The target was a CdiI immunity protein domain-containing protein from Calidithermus.

Target sequence: MDKTEFPLFHSFVTTWFSEGMDFSELDSVADEMAHSVRQQTKKDFLREVELMLEARDWKTVGEFVKEHGRRRLSPERLEQMLLTIKKHLEIGIRNHENIFGLD

Starting binder sequence: MSEEEIIEEFLYHSESWIRFFRRSYERIRRAKERLEREARRFGRDSRAYRRYVRRLEREIERFIDVVIYLSENFLEFIEERLRELRR

In silico complex, binder last:
């Protein structure tokens, strides 16, 4: 798993949800991110998240998050993180479409 | 995209920025309060105090990193929309 293949997930674990944040803050951080970025960025990030959820390779995702995000997360927490990100990206995409029309 | 739609999209993102700043302020304020409690309990030379100083520093660094990220996205948005208006 390479940061050039998953650049938006890399950005998320290094900037939005960095080492110093408590895991209980994940939901609000994902909400803020999903409403702060452009519509196409949300769609591209959702695609990254869906690939990781489909693969279910929690060892590889965990190593990526440890290396770049400096956190050790269980497979259960890794899945929870991805599902939380997905939820807020879907809401953000829908909200943008409702306000500004389909892109 | 019309000028009105560009302005509305700008305001939409600005509202999210306002929420981000408010939430970031509250996080930094809470971290500072905890740092002051640790200073009173253990002294400013304690390992506990120094640990919370590093946590506060990381919170500020994260805030700066996200501001840079948002500024880059905002500049790209503005440049693209200005090209659309000038065509």
């Amino acid at each position: 798993m390479d940061k050039t293949e998953f650049p938006l997930f890399h950005s998320f674990v290094t900037t939005w949800f960095s080492e110093g944040m408590d895991f209980s803050e994940l939901d609000s951080v994902a909400d803020e991110m999903a409403h702060s970025v452009r519509q196409q960025t949300k769609k591209d990030f959702l695609r990254e998240v869906e690939l990781m959820l489909e693969a279910r390779d929690w060892k590889t995702v965990g190593e990526f998050v440890k290396e770049h995000g400096r956190r050790r997360l269980s497979p259960e927490r890794l899945e929870q993180m991805l599902l939380t990100i997905k939820k807020h990206l879907e809401i953000g995409i829908r909200n943008h479409e409702n306000i500004f029309g389909l892109d | 995209m019309s000028e009105e739609e560009i302005i509305e999209e700008f305001l939409y993102h600005s509202e999210s920025w306002i929420r981000f700043f408010r939430r970031s302020y509250e996080r930094i304020r809470r971290a500072k309060e905890r740092l002051e409690r640790e200073a009173r309990r253990f002294g400013r030379d304690s390992r506990a105090y120094r640990r919370y100083v590093r946590r506060l520093e990381r919170e500020i660094e994260r805030f700066i990193d996200v501001v840079i990220y948002l500024s880059e996205n905002f500049l790209e948005f503005i440049e693209e929309r200005l090209r659309e208006l000038r065509r």

All structures and binding effects described here, however plausible, were computed rather than measured.

## Mutant 1: positions 62 and 65

Combining p.Arg62Phe and p.Asp65Asn in the binder's second helix was predicted to weaken binding relative to the starting design. Arg62 had rested against the target's Thr15, Ser18 and Met21 and hydrogen-bonded to its Trp16 backbone, while Asp65 touched Thr15. The mutant could not be placed confidently on the target. Phenylalanine's side chain cannot make that hydrogen bond, a possible cause, though neither change was tested alone.

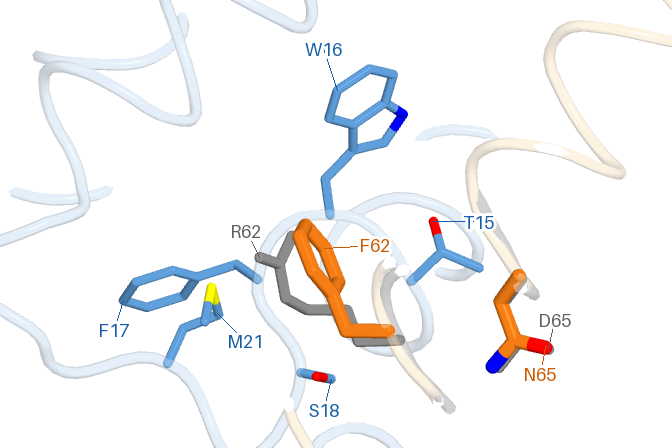
The changes p.Arg62Phe and p.Asp65Asn near target Thr15, Trp16, Ser18 and Met21, with old side chains gray, new ones orange and target residues blue. Throughout, dashed lines are the polar contacts of just the one model drawn; some don't hold up in repeat predictions, and the text doesn't count them.

## Mutant 2: positions 23 and 66

Predicted binding was weaker with p.Arg23Ala and p.Val66Ala. In the first helix, Arg23 had formed salt bridges with the target's Glu25 and Glu32 and a hydrogen bond with its Ser28. Val66 had packed against target Thr15 and Trp16. No reliable pose emerged, perhaps because alanine offers neither arginine's charge nor valine's bulk.

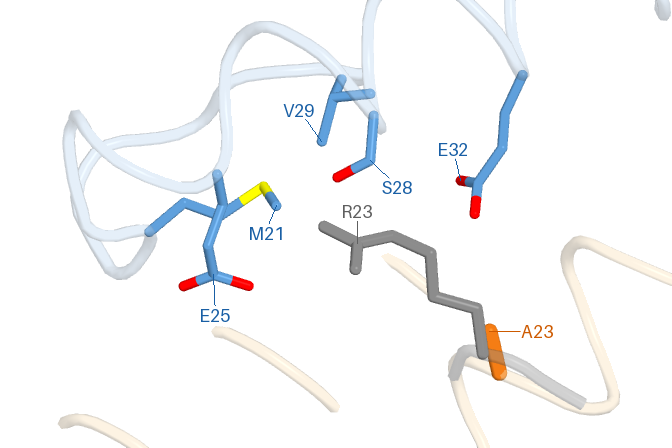
The change p.Arg23Ala, overlaid on the earlier pose near target Glu25, Ser28 and Glu32.

## Mutant 3: position 70

The single change p.Leu70Phe was predicted to diminish binding. The binder's Leu70 had nestled against the target's Trp16 and Ser36. Phenylalanine is also hydrophobic, but its larger, rigid ring may have fitted this space poorly. The mutant's placement was too uncertain to confirm that.

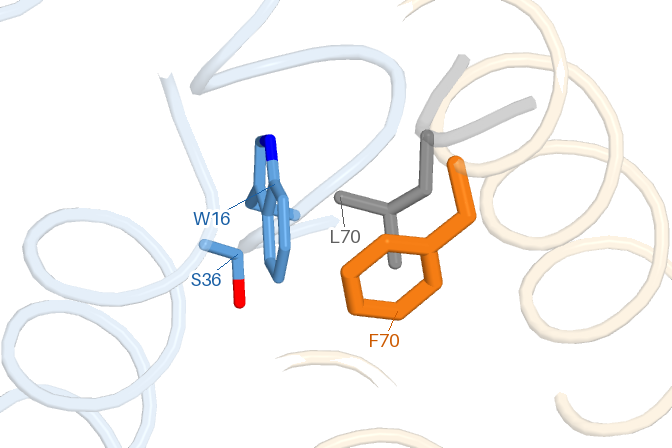
The change p.Leu70Phe, overlaid on the earlier pose beside target Trp16 and Ser36.

## Mutant 4: position 9

With p.Glu9Arg, predicted binding was weaker. Glu9, in the binder's first helix, had lain against the target's Phe100. Arginine reversed the charge and lengthened the side chain, and either might have mattered. The old packing contact did not explain the result, and no dependable new pose was available.

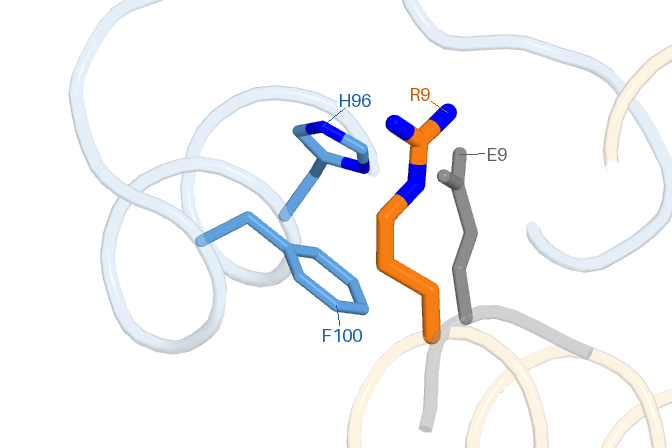
The change p.Glu9Arg near target His96 and Phe100.

## Mutant 5: position 27

Introducing p.Arg27Ile was predicted to weaken binding. The first-helix arginine had done two jobs, packing against the target's Met21 and forming a salt bridge with its Glu25. Isoleucine could suit a methionine neighbor but has no charge to offer a glutamate. That may be why the complex could not be modelled confidently.

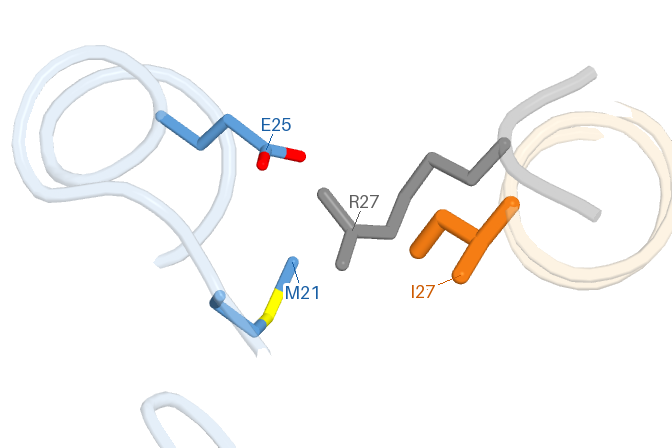
The change p.Arg27Ile beside target Met21 and Glu25.

## Mutant 6: position 70 again

A different aromatic change, p.Leu70Tyr, gave weaker predicted binding. As with phenylalanine, no trustworthy pose was found. The two results together suggested that the space beside the target's Trp16 and Ser36 suited leucine's smaller, branched shape better than a ring, with or without a hydroxyl.

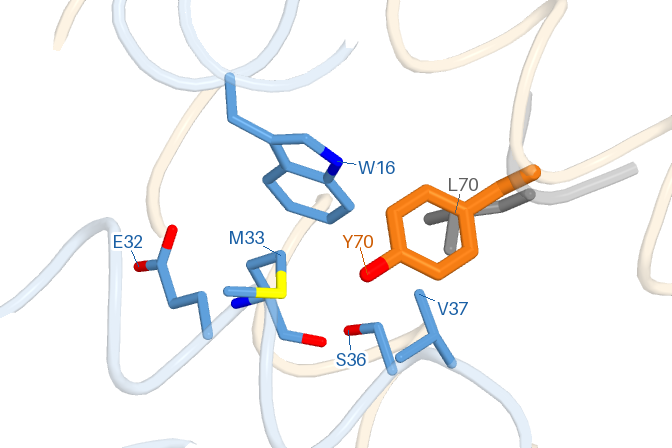
The change p.Leu70Tyr, overlaid on the earlier pose near target Trp16, Ser36 and Val37.

## Mutant 7: positions 12 and 66

Together, p.Tyr12Leu and p.Val66Tyr were predicted to diminish binding. Tyr12, in the first helix, had packed against the target's Ile99 and Phe100, and Val66 against its Thr15 and Trp16. The mutant's position remained unresolved. Both variants at binder position 66 had now fared poorly, hinting that valine's size suited the site, but each came with another change.

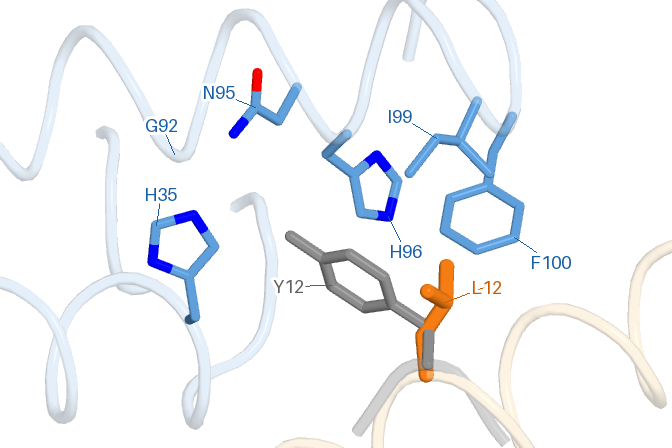
The change p.Tyr12Leu, overlaid on the earlier pose near target His96, Ile99 and Phe100.

## Mutant 8: positions 23 and 76

Predicted binding was weaker after p.Arg23Pro and p.Glu76Pro. These removed the binder's charged partners for target Glu25 and Glu32 (Arg23) and for target Arg38 (Glu76). Proline also lacks the backbone hydrogen that helps hold a helix together, and each helix received one. Lost charges, distorted helices or both could explain the absence of a convincing pose.

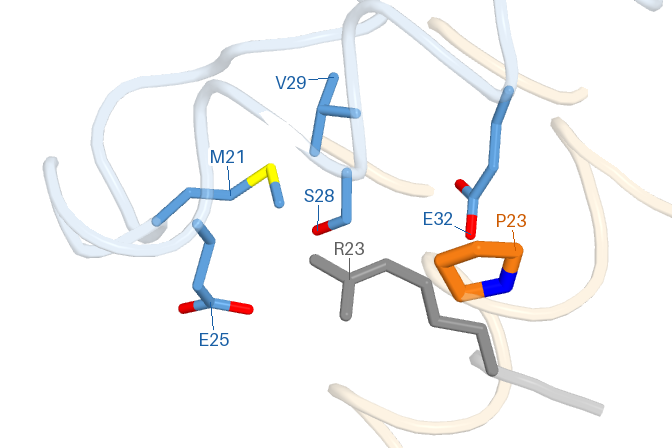
The change p.Arg23Pro, overlaid on the earlier pose near target Glu25, Ser28 and Glu32.

## Mutant 9: position 20

The change p.Phe20Met was predicted to strengthen binding, and this mutant replaced the starting design as the current lead. Phe20, in the first helix, had only grazed the target's Trp16 and Glu32, whereas methionine packed against Glu32. On the second helix, Asn73 gained packing against target Val37 and hydrogen bonds to Thr41 and the Arg38 backbone. The flexible methionine may have let the binder settle differently, making part of the benefit indirect.

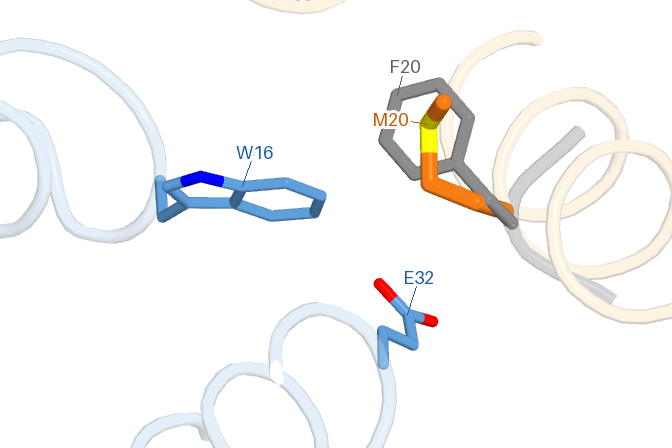
The change p.Phe20Met beside target Trp16 and Glu32.

## Mutant 10: positions 20 and 73

Pairing the reversal p.Met20Phe with p.Asn73Glu was predicted to boost binding over the current lead, and both were carried forward. The restored Phe20 packed against target Trp16 and Glu32. Glu73 kept asparagine's contacts with the target's Val37, Arg38 and Thr41, adding packing against Thr41 and a salt bridge to Arg38. Meanwhile, binder Glu76 lost its own salt bridge to Arg38, and binder Arg58 lost contact with target Glu19.

This mutant differed from the starting design only by Glu73, so that residue accounted for the predicted gain over the start. Glutamate probably suited the site because it could both accept hydrogen bonds and pair with the positive charge.

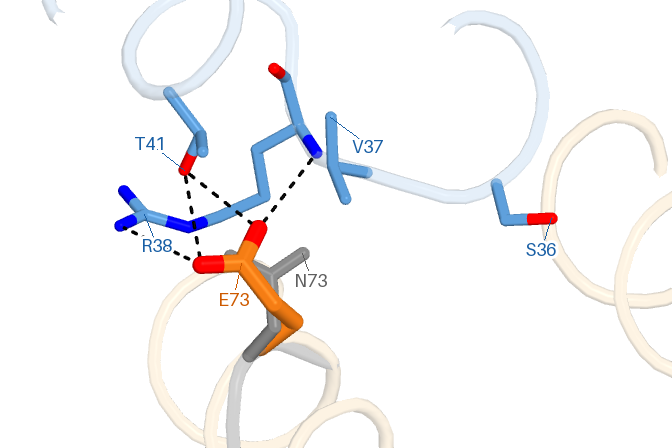
The change p.Asn73Glu beside target Val37, Arg38 and Thr41.

## Mutant 11: positions 8, 12, 16 and 58

With p.Glu8Gly, p.Tyr12Leu, p.Ser16Asn and p.Arg58Tyr, predicted binding was stronger, and all four joined the current lead. Gly8, like the glutamate before it, only brushed the target's Phe100. Leu12 kept contact with Phe100 but gave up Ile99. Asn16 preserved serine's hydrogen bond to the target's His35 backbone and also packed against that residue.

On the second helix, Arg58 had simply rested against target Gly20. Tyr58 packed against Gly20 and Met21 and hydrogen-bonded to Ser18 and the backbones of Ser18 and Met21. A ring bearing a hydroxyl seemed well matched to this loop, although no single change could be credited. Elsewhere, binder Met1 reached target Phe100, and binder Arg55 hydrogen-bonded to the target's Gly20 backbone. Leu12's presence here also made Tyr66 the likelier problem in mutant 7.

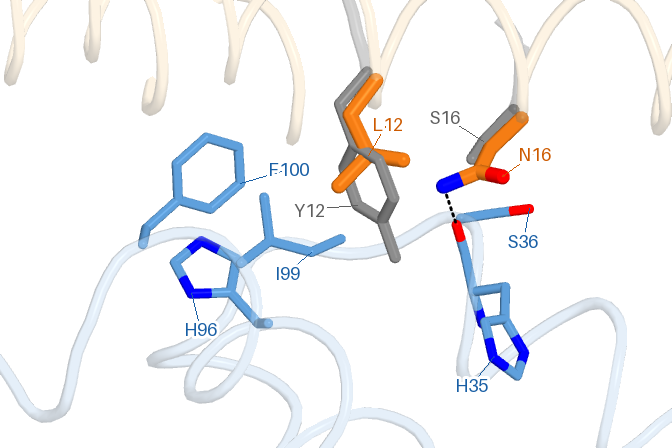
The changes p.Tyr12Leu and p.Ser16Asn near target His35, Ile99 and Phe100.

## Mutant 12: positions 5 and 24

Two first-helix changes, p.Glu5Arg and p.Ser24Asn, were predicted to strengthen binding and were kept in the current lead. Glu5 had made only glancing contact with the target's Phe100, but Arg5 packed against it and formed a salt bridge with the terminal Asp103. Ser24 had lacked a steady partner, while the longer Asn24 hydrogen-bonded to target Glu32. Either new link to an acidic residue could have helped.

Binder His13 also gained contact with target Arg38. In exchange, binder Met1 left Phe100 and binder Arg23 lost its salt bridge to Glu32.

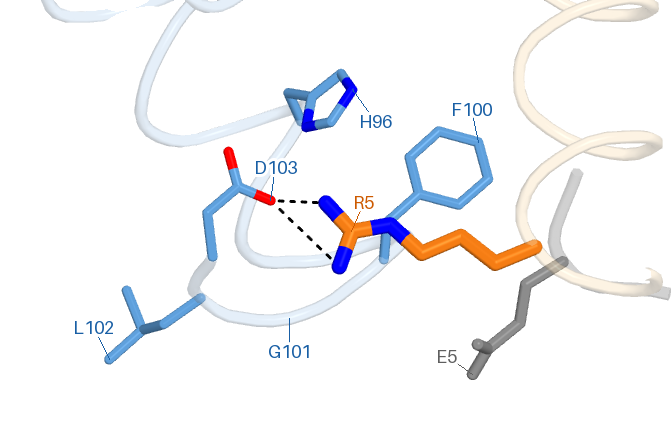
The change p.Glu5Arg near target Phe100 and Asp103.

## Mutant 13: positions 55 and 62

Predicted binding was far weaker with p.Arg55Lys and p.Arg62His. Lys55 kept the positive charge but lost arginine's hydrogen bond to the target's Gly20 backbone. In the current lead, Arg62 touched target Met21, hydrogen-bonded to the Trp16 backbone and formed a salt bridge with Glu32. His62 retained the first two contacts and added a hydrogen bond to the Thr15 backbone, but the salt bridge disappeared, plausibly because histidine is shorter and mostly uncharged. Binder Tyr58 also lost part of its hold on the target loop, and binder His13 left target Arg38.

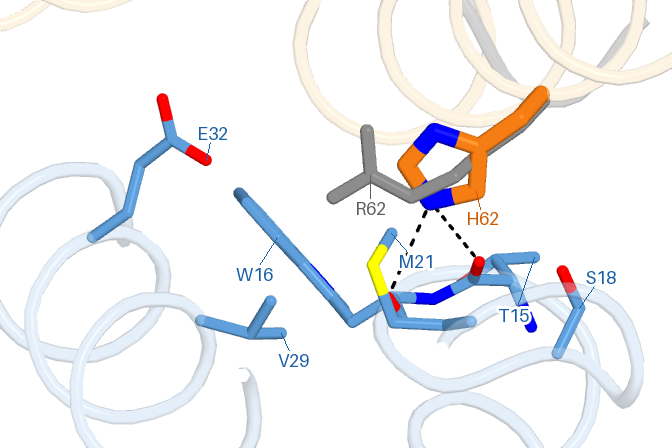
The change p.Arg62His near target Thr15, Trp16, Met21 and Glu32.

## Mutant 14: positions 48 and 62

Combining p.Ala48Glu with p.Arg62His was predicted to diminish binding sharply. Position 48, in the second helix, had no steady target contact before or after. His62 made none of arginine's bonds and merely skimmed the target's Thr14, Thr15 and Ser18. The whole binder shifted: its His13 and Asn16 traded packing against target Arg38 and His35 for contacts with Ser36, and its Phe20 left Glu32 while Arg23 regained a salt bridge there. Shared by two large setbacks, His62 was the likeliest cause.

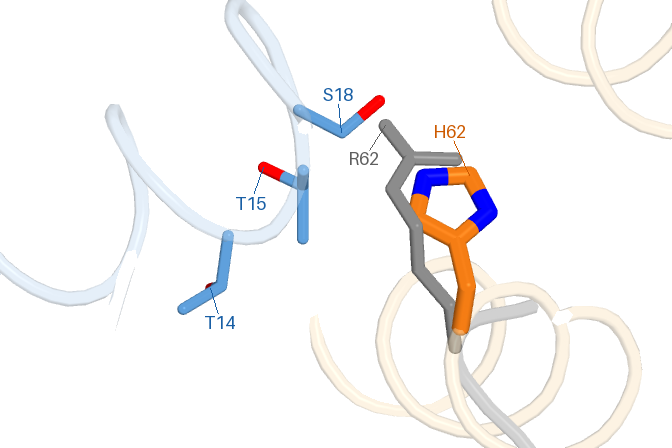
The change p.Arg62His near target Thr14, Thr15 and Ser18, with the old binder overlaid on the new pose.

## Mutant 15: positions 12 and 62

The chemically conservative pair p.Leu12Ile and p.Arg62Lys made predicted binding much weaker and left no credible pose. Isoleucine branches closer to the backbone than leucine, which might have disturbed packing against target Phe100. Lysine lacks arginine's broad, multi-donor tip and may have been unable to engage both the target's Trp16 backbone and Glu32. Every mutant that replaced Arg62 had lost ground, though always alongside a second change.

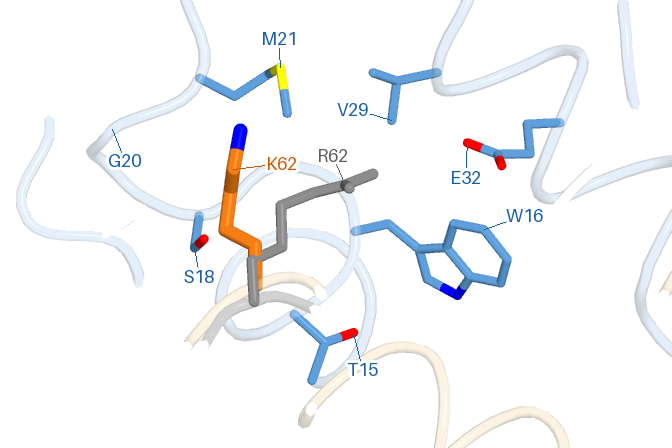
The change p.Arg62Lys, overlaid on the earlier pose near target Trp16, Met21 and Glu32.

## Mutant 16: positions 9, 65, 77 and 80

The set p.Glu9Leu, p.Asp65Ser, p.Phe77Trp and p.Glu80Ala was predicted to weaken binding greatly. In the current lead, Glu9 hydrogen-bonded to the target's His96 and packed against Phe100, and Asp65 touched target Thr15. Phe77 lay against target Arg38, with which Glu80 formed a salt bridge. Removing three acidic groups and enlarging a ring may have disturbed several patches at once, but without a reliable pose the effects could not be separated.

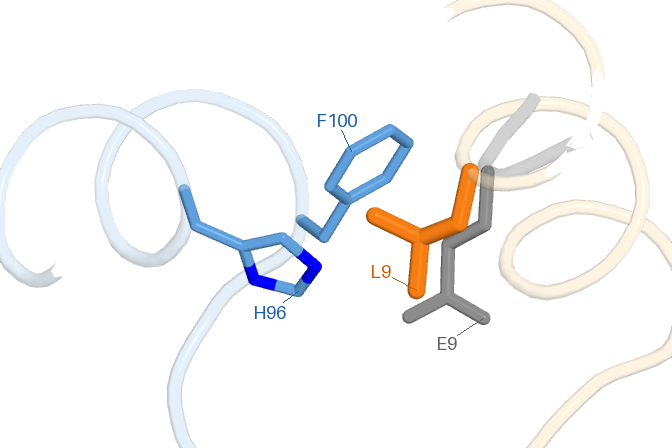
The change p.Glu9Leu, overlaid on the earlier pose near target His96 and Phe100.

## The design and its target

Mutant 12 was the best overall, with a confidently modelled interface and far stronger predicted binding than the starting design. It carried p.Glu5Arg, p.Glu8Gly, p.Tyr12Leu, p.Ser16Asn, p.Ser24Asn, p.Arg58Tyr and p.Asn73Glu.

Final binder sequence: MSEERIIGEFLLHSENWIRFFRRNYERIRRAKERLEREARRFGRDSRAYRRYVRRLEYEIERFIDVVIYLSEEFLEFIEERLRELRR

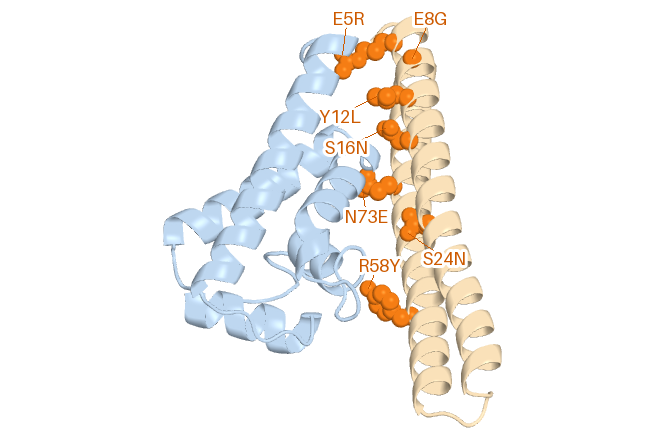
The final complex, with the target pale blue, the binder pale orange and side chains that differ from the start as orange spheres.

The predictions favored complementary charges: binder arginines at 5, 27 and 62 facing target Asp103, Glu25 and Glu32, and binder glutamates at 73 and 80 facing target Arg38. Arg23 and Asn24 gave the binder further contact with Glu32. Hydrogen bonds came from Glu9 to target His96, from Asn16 to the target's His35 backbone, and from Arg55 and Tyr58 to the target loop around Gly20. For hydrophobic packing, the favored design placed Leu12 against target Phe100, and Phe20, Val66, Tyr69 and Leu70 around target Trp16.

The predictions argued against aromatic rings at binder position 70, arginine at 9 and isoleucine at 27. With less certainty, since these changes came in combinations, they also disfavored helix prolines, resizing Val66, and replacing Arg23 or especially Arg62, even with lysine at 62.